# Changes to a minibinder against a DUF371 domain-containing protein

Target sequence: MKARDTVRARGHPLVQGTHPTTFEVTRDETLTLSGDCIIGIAADKGAADLDPNLRALLCDDRAVLTTRLVAGGQTVVVRSQGSAAFTLDHPADLVWRRSDFVSDRTVGIRSDHVAAALPREFIEALRRGEELVVELEAEIPEGT

Starting binder: SREEMRRELREIIRRFRDAMRRLRAQLREVRRLMREVAGTGDEKAKKQLARAEYQVLDMMRDVQMVFAEDLERLYRKYIAQ

The predicted pose of the binder on its target:
Amino acid sequence: MKARDTVRARGHPLVQGTHPTTFEVTRDETLTLSGDCIIGIAADKGAADLDPNLRALLCDDRAVLTTRLVAGGQTVVVRSQGSAAFTLDHPADLVWRRSDFVSDRTVGIRSDHVAAALPREFIEALRRGEELVVELEAEIPEGT
Amino acid sequence: SREEMRRELREIIRRFRDAMRRLRAQLREVRRLMREVAGTGDEKAKKQLARAEYQVLDMMRDVQMVFAEDLERLYRKYIAQ
Repeated sequence: MKARDTVRARGHPLVQGTHPTTFEVTRDETLTLSGDCIIGIAADKGAADLDPNLRALLCDDRAVLTTRLVAGGQTVVVRSQGSAAFTLDHPADLVWRRSDFVSDRTVGIRSDHVAAALPREFIEALRRGEELVVELEAEIPEGT
Repeated sequence: SREEMRRELREIIRRFRDAMRRLRAQLREVRRLMREVAGTGDEKAKKQLARAEYQVLDMMRDVQMVFAEDLERLYRKYIAQ
């Protein structure tokens, strides 16, 4: 079973991309003190706005999430897990975590990339204010 | 080996300490700014700073969870065999 969605955001000069355990995309249009983890602002969707089929699949411990972060002609692929504990009801935020911590804005846990792992050229594209396209694909593998 | 385990443990602790030191400094700065705006009518700044505080606290909690997870992984790798 698979489901997809896309979130469009933009970078910002204050993006730092230095947080060692998360990254975030948000509908907020300003970025002041949270540039460690926030890599995209002015997103057109928060967790609650994601495709209903995608949200349903992600609320399962078997779910695998593939996130393609696209900016500046570059693509970074992040692999994460879903969780039965997800609520996906935050109106503004989307957070990917290395940990298994779940809050209302968590869209992926046990992620293999976090802000500090993103290539510096990718972060520089975001610091120039380039569009960030976030392509999401959730899947529950067969044979569970 | 015991030498490899000790090296990995030191690195886990160092990463945790470094991340928490930086985040505590960020939290102090956010809270200082919150105090500066508390007596003003700038409701937009108050909302933005409350959001910043929430984000820093969330980032700290996640670093703490990763620290616990890294220690468990180390235990499984070197001790629970």

All structures and binding effects described here were predicted by computation, and none was measured.

## Candidate 1: D62G

D62G was worth a look, because it sharply impaired predicted binding relative to the starting design, which remained the template (the best design so far). On binder helix 2, Asp62 had formed a salt bridge with target Arg97, hydrogen-bonded to Thr21 and Ser99, and rested against Thr22. The glycine variant had no reliable placement on the target, plausibly because glycine offers none of those side-chain interactions and also tends to loosen helices.

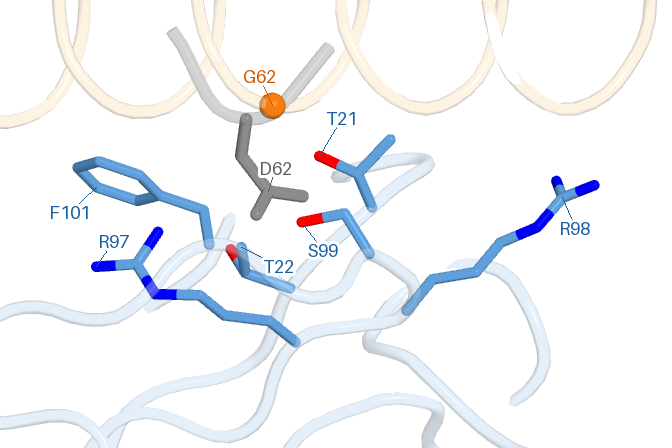
D62G with target Thr21, Thr22, Arg97 and Ser99, showing the old residue in gray, the new one in orange and the target's residues in blue. Dashes in these pictures mark polar contacts in a single prediction; the description keeps to bonds found in a majority of the models.

## Candidate 2: M59N

M59N probably made a worse binder, going by the prediction. Met59, on binder helix 2, had lain against target His19 and Cys37. No dependable complex emerged with asparagine, suggesting that a short polar amide was a poor substitute for methionine's flexible, nonpolar reach.

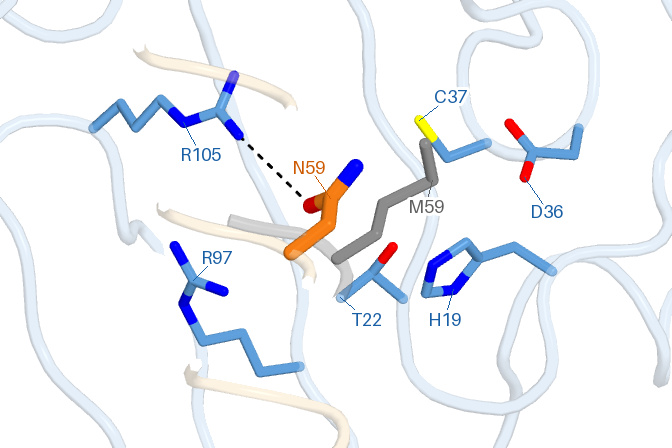
M59N beside target His19, Thr22 and Cys37.

## Candidate 3: R22W

For the binder carrying R22W, predicted association was disfavored relative to the template. Arg22, on binder helix 1, had formed a salt bridge with target Asp36. The variant's binding position was uncertain, but exchanging that charge pair for a bulky neutral ring was a plausible cost.

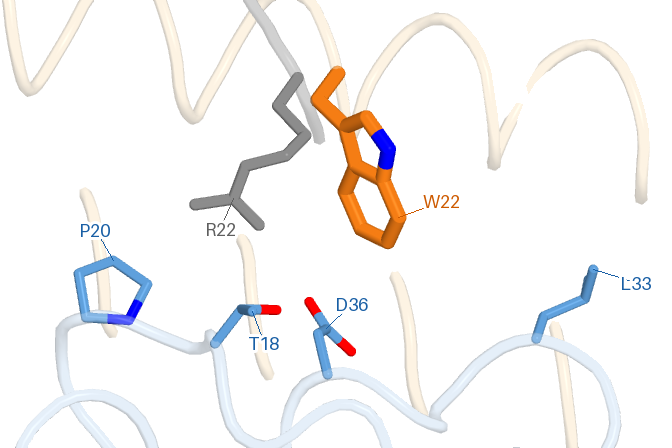
R22W with target Thr18, Pro20, Leu33 and Asp36.

## Candidate 4: L23F

L23F was of interest because it left predicted binding about where it was. Leu23, on binder helix 1, had only grazed target His19 and Asp36, whereas phenylalanine settled against His19. The added contact brought no clear benefit, and the template kept leucine.

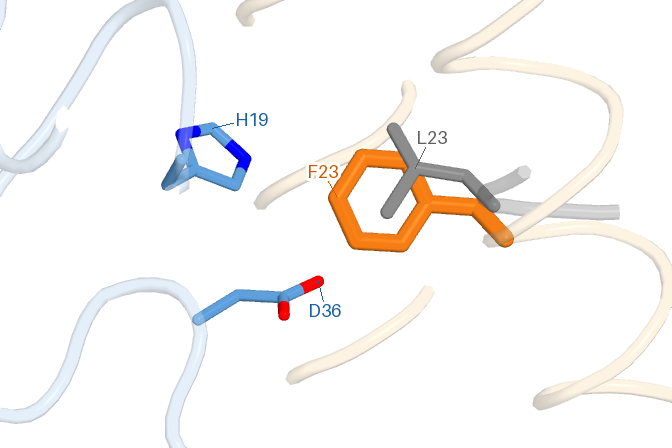
L23F near target His19 and Asp36.

## Candidate 5: A52E

The prediction marked A52E as probably neutral. Ala52, on binder helix 2, had sat against target Leu33. Glutamate instead hydrogen-bonded to target Thr32 and Ser34, while binder Gln26 gained a hydrogen bond to the backbone of target Leu33. Those bonds may only have repaid the cost of taking a carboxylate out of water. The change was not kept.

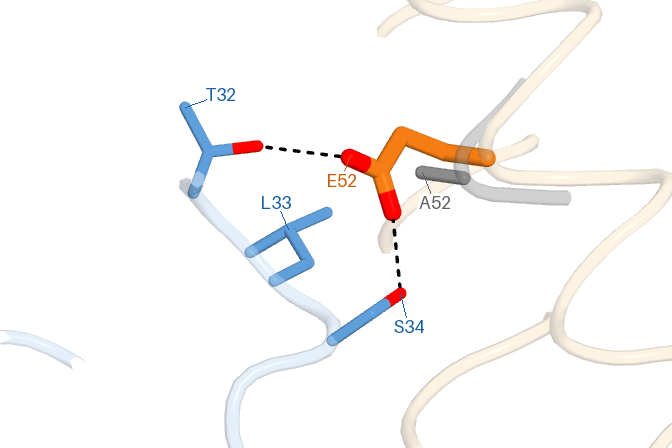
A52E alongside target Thr32, Leu33 and Ser34.

## Candidate 6: M59A

With M59A, modelled association was less favorable than with the template. Alanine lacked the length that had let binder Met59 reach target His19 and Cys37, and the complex could not be placed with confidence. Since alanine is nonpolar and suits helices, this pointed to side-chain size as part of methionine's value.

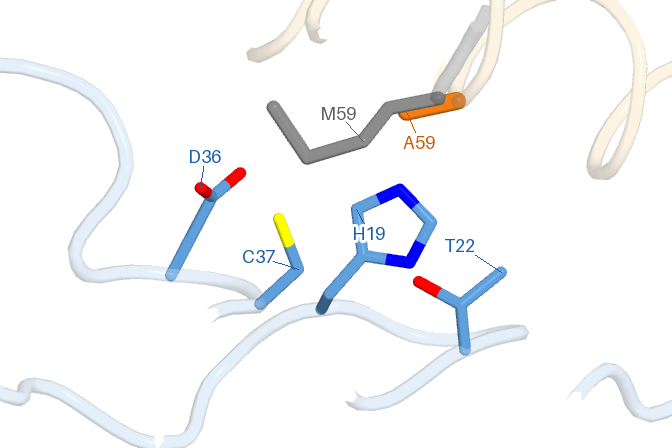
M59A with target His19, Thr22, Asp36 and Cys37.

## Candidate 7: R61L

R61L deserved a look, because it hardly moved predicted binding. At this helix 2 position, arginine and leucine both leaned on target Phe101, suggesting that the contact depended on hydrocarbon surface more than charge. Binder Tyr54 lost its packing against target Arg105, and the template retained Arg61.

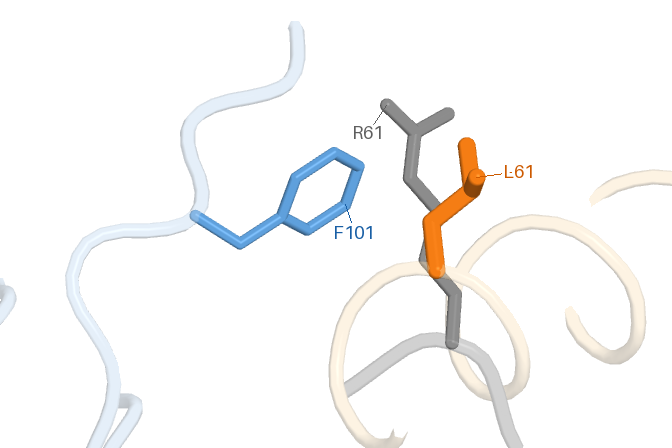
R61L next to target Phe101.

## Candidate 8: R22Y

R22Y came out of the prediction as probably a worse binder. Like tryptophan, tyrosine removed the charge that had paired binder Arg22 with target Asp36, and it gave no trustworthy bound arrangement. Neither aromatic ring appeared able to replace the salt bridge in this template.

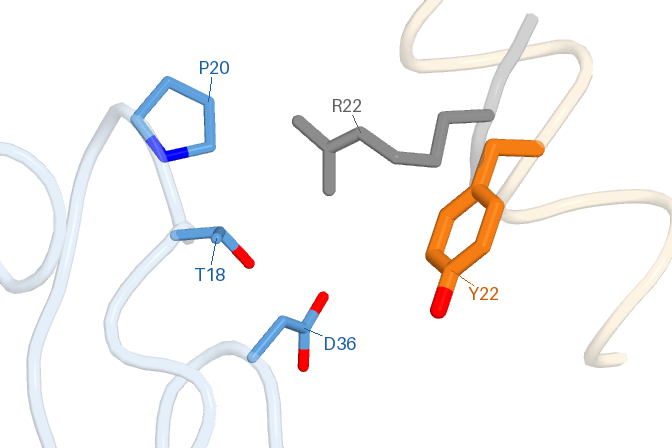
R22Y with target Thr18, Pro20 and Asp36.

## Candidate 9: E69N

For the binder carrying E69N, predicted association was strongly favored over the template, and this candidate became the new template. Glu69, on binder helix 2, had contacted target Ser99, hydrogen-bonded to the Asp100 backbone and formed a salt bridge with Arg110, but it also sat close to Asp100's negative charge. Asparagine only brushed Ser99 and Asp100.

Elsewhere, binder Asp58 gained a hydrogen bond to target Ser103, and binder Met65 settled onto target Ser99. Binder Gln26 and Gln55 lost their respective hydrogen bonds to target Asp36 and Glu24, and binder Met59 came off target Cys37. Relief of charge repulsion, together with the new contacts, may have outweighed these losses.

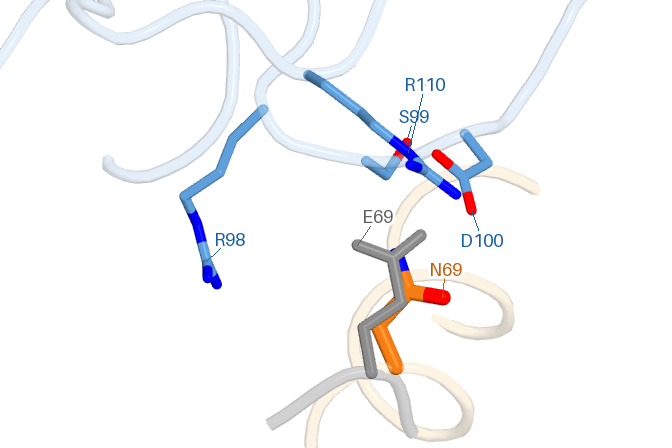
E69N among target Arg98, Ser99, Asp100 and Arg110.

## Candidate 10: R51I

R51I, made on the E69N template, was predicted to be a much worse binder. Arg51, on binder helix 2, had formed salt bridges with target Asp28 and Asp93, while isoleucine found no lasting contact. Binder Met59 and Val66 gained packing against target Cys37 and Ser99, respectively, but that apparently fell well short of replacing the charge pairs.

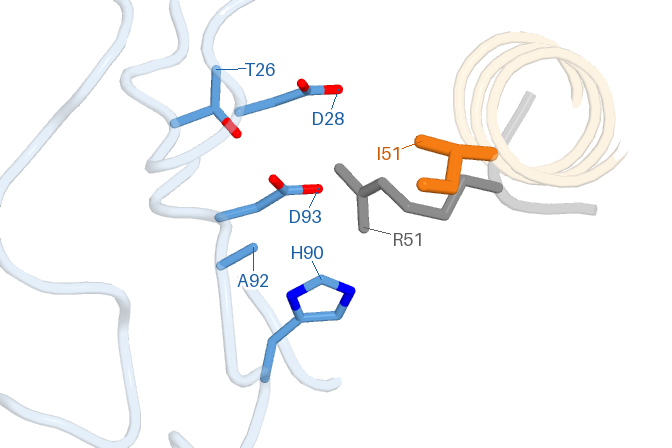
R51I with target Asp28, His90 and Asp93.

## Candidate 11: N69R

With N69R, computed association was strongly disfavored relative to the template. Binder Asn69 had rested lightly beside target Ser99 and Asp100, and the arginine variant had no reliable bound position. Although arginine might have paired with Asp100, target Arg98 and Arg110 were also nearby. This mixed patch seemed to suit a small neutral residue better than a long one of either charge.

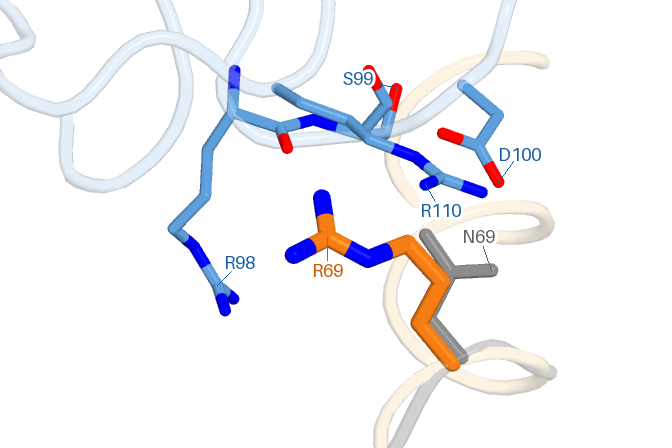
N69R laid onto the earlier design's pose, with target Arg98, Ser99, Asp100 and Arg110.

## Candidate 12: Q55R

Q55R was worth a look, because it improved predicted binding, and it joined E69N in the template. Gln55, on binder helix 2, had made only glancing contacts. Arginine formed salt bridges with target Glu24, Asp28 and Asp93, hydrogen-bonded to Thr26, and lay against Glu24 and Ile38. Engaging this acidic cluster probably outweighed the nearby positive charge of target Arg105.

Binder Gln48, Met59 and Asp62 also gained packing against target Thr30, Cys37 and Phe101, respectively. In exchange, binder Asp62 and Val66 lost their contacts with target Thr21, and binder Met65 left target Ser99.

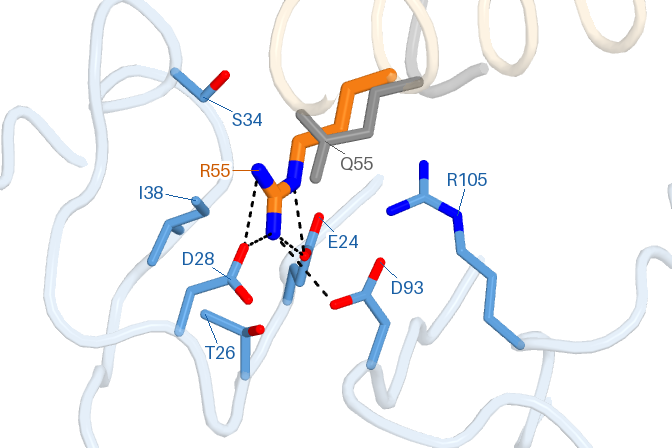
Q55R with target Glu24, Thr26, Asp28, Ile38, Asp93 and Arg105.

## Candidate 13: D62G

On the template carrying E69N and Q55R, the computed verdict on D62G was probably a worse binder. Binder Asp62 had held a salt bridge to target Arg97, a hydrogen bond to Ser99 and packing against Phe101. Glycine kept only a faint touch on Phe101. The penalty was smaller than in the starting design, perhaps because the rest of the interface now gave more support.

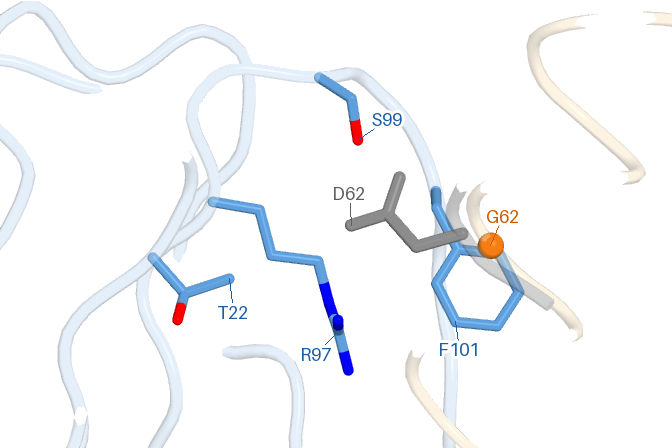
D62G beside target Thr22, Arg97, Ser99 and Phe101.

## Candidate 14: M59N

For the binder carrying M59N, predicted association was disfavored relative to the updated template. Binder Met59 had nestled against target His19, Thr22 and Cys37, whereas asparagine merely skimmed His19, Thr22, Arg97 and Arg105. A new hydrogen bond from binder Arg51 to target His90 apparently did not make up for the lost packing.

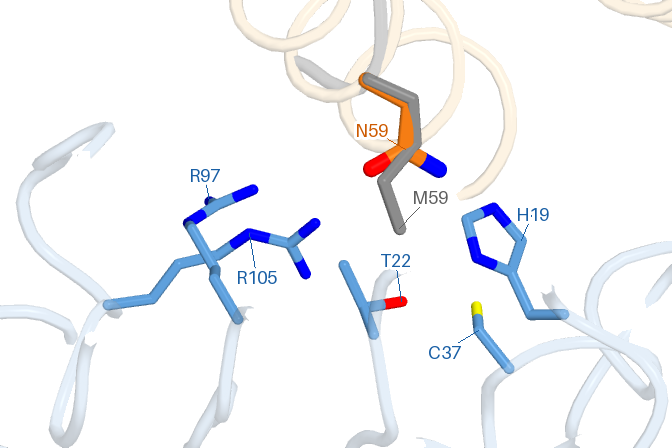
M59N with target His19, Thr22, Cys37, Arg97 and Arg105.

## Candidate 15: D62L

D62L was instructive, because it greatly impaired predicted binding. Leucine preserved the packing against target Phe101 but gave up aspartate's bonds to Arg97 and Ser99. Binder Asp58 also lost its hydrogen bond to target Ser103 and its packing against Arg105, so the branched nonpolar side chain may have disturbed the neighboring polar network too.

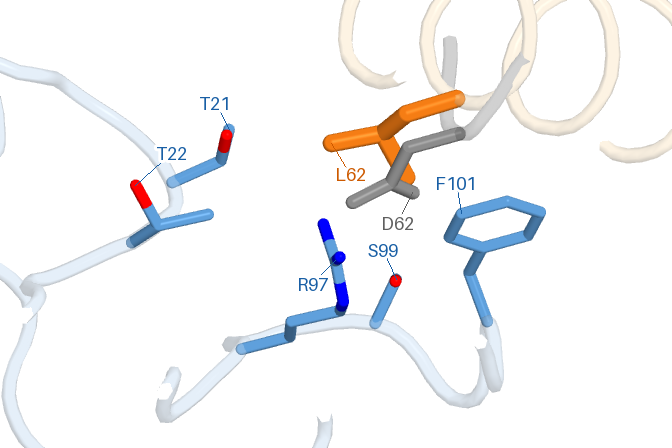
D62L near target Arg97, Ser99 and Phe101.

## Candidate 16: R55L

The prediction marked R55L as probably a worse binder. Leucine gave up arginine's salt bridges to target Glu24, Asp28 and Asp93 and scarcely reached the surface. Binder Gln48 lost packing against target Thr30, as did binder Tyr54 and Asp58 against target Arg105. The contacts with target Thr21 and Ser99 that had disappeared with Q55R returned, but they seemed to be worth less than the acidic cluster.

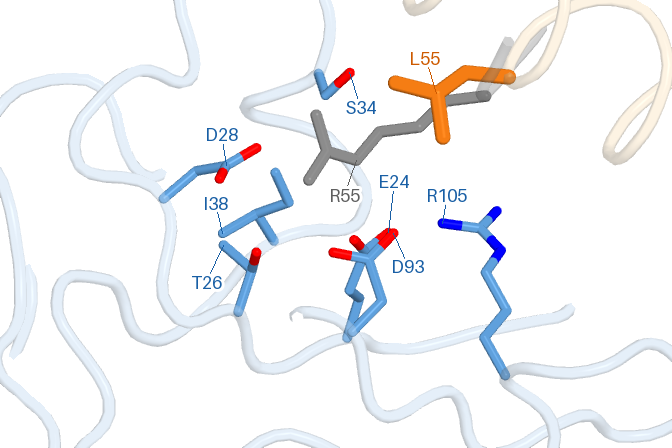
R55L with target Glu24, Asp28, Ser34, Asp93 and Arg105.

## Candidate 17: L49K

With L49K, modelled association was less favorable than with the template. Leu49, on binder helix 2, had only brushed target Thr32 and Leu33. Lysine made no persistent contact, and binder Gln48 came away from target Thr30. These small differences did not clearly explain the result.

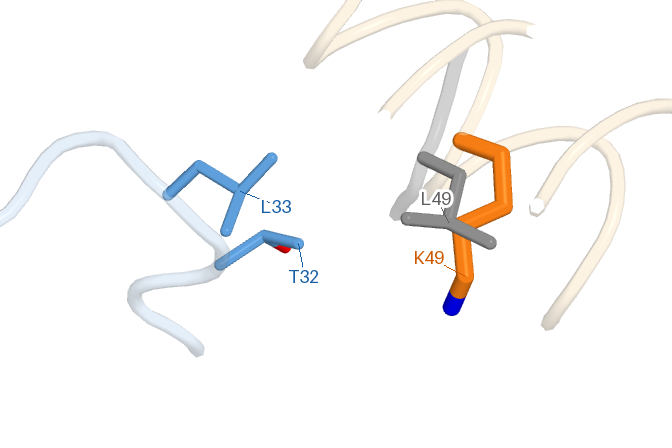
L49K beside target Thr32 and Leu33.

## Candidate 18: D58R

D58R merited attention, because it severely weakened predicted binding. Asp58, on binder helix 2, had formed salt bridges with target Arg97 and Arg105 and a hydrogen bond with Ser103. No convincing complex emerged after the charge reversal, most likely because it turned attraction to those arginines into repulsion.

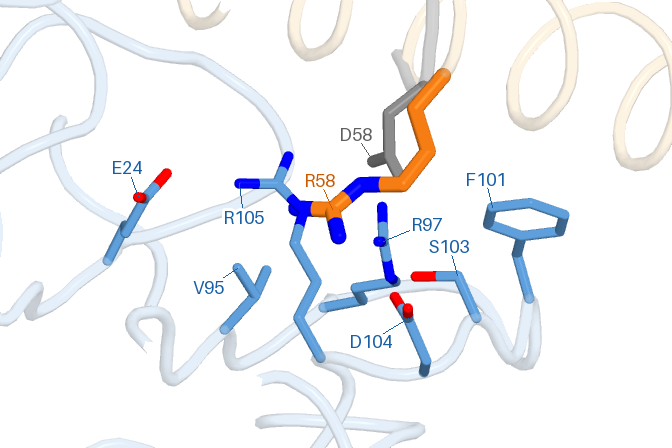
D58R laid onto the earlier design's pose, with target Arg97, Ser103 and Arg105.

## Candidate 19: D62M

D62M probably made a worse binder, according to the prediction. Methionine lay against target Thr22, Arg97 and Phe101 but could not reproduce aspartate's salt bridge to Arg97 or its hydrogen bond to Ser99. Its flexibility and broader packing may explain why it cost less than leucine.

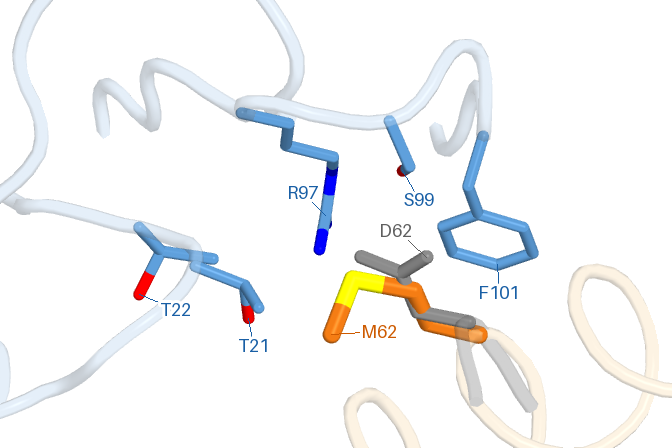
D62M with target Thr22, Arg97, Ser99 and Phe101.

## The resulting design and what the target wanted

The best design carried E69N and Q55R, and it was predicted to bind far better than the starting design.

Final binder: SREEMRRELREIIRRFRDAMRRLRAQLREVRRLMREVAGTGDEKAKKQLARAEYRVLDMMRDVQMVFANDLERLYRKYIAQ

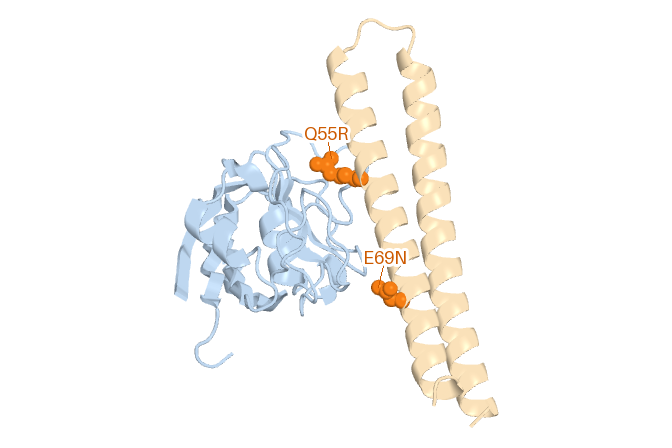
The whole final complex, with the target in pale blue, the binder in pale orange and the side chains changed by Q55R and E69N as orange spheres.

The predictions favored a binder whose helix 2 matched two oppositely charged patches. Arginines at binder positions 51 and 55 engaged the target's acidic cluster of Glu24, Asp28 and Asp93. Aspartates at 58 and 62 faced its basic patch of Arg97 and Arg105 and hydrogen-bonded to nearby serines. Position 59 did best with methionine's long nonpolar side chain against target His19, Thr22 and Cys37, and position 69 with small, neutral asparagine beside the mixed charges around target Asp100.

Around that core, binder Val30 and Leu33 covered the target's own Leu33, binder Tyr54 lay against target Arg105, and binder Arg61 and Met65 met target Phe101. Binder Gln26 and Gln48 hydrogen-bonded to target Asp36 and Thr32, respectively, in the final model. Binder Arg22 was preferred over aromatic residues in the starting design, although its salt bridge was not among the final contacts. Extra contacts from L23F or A52E brought no clear predicted gain.

The predictions argued against aliphatic replacements at binder positions 51 and 55, glycine or nonpolar residues at 62, short side chains at 59, a positive charge at 49 or 58, and long charged residues at 69. Above all, they favored matching each charge to its whole neighborhood on the target, since even a residue that formed a salt bridge could be worth replacing when a like charge sat beside it.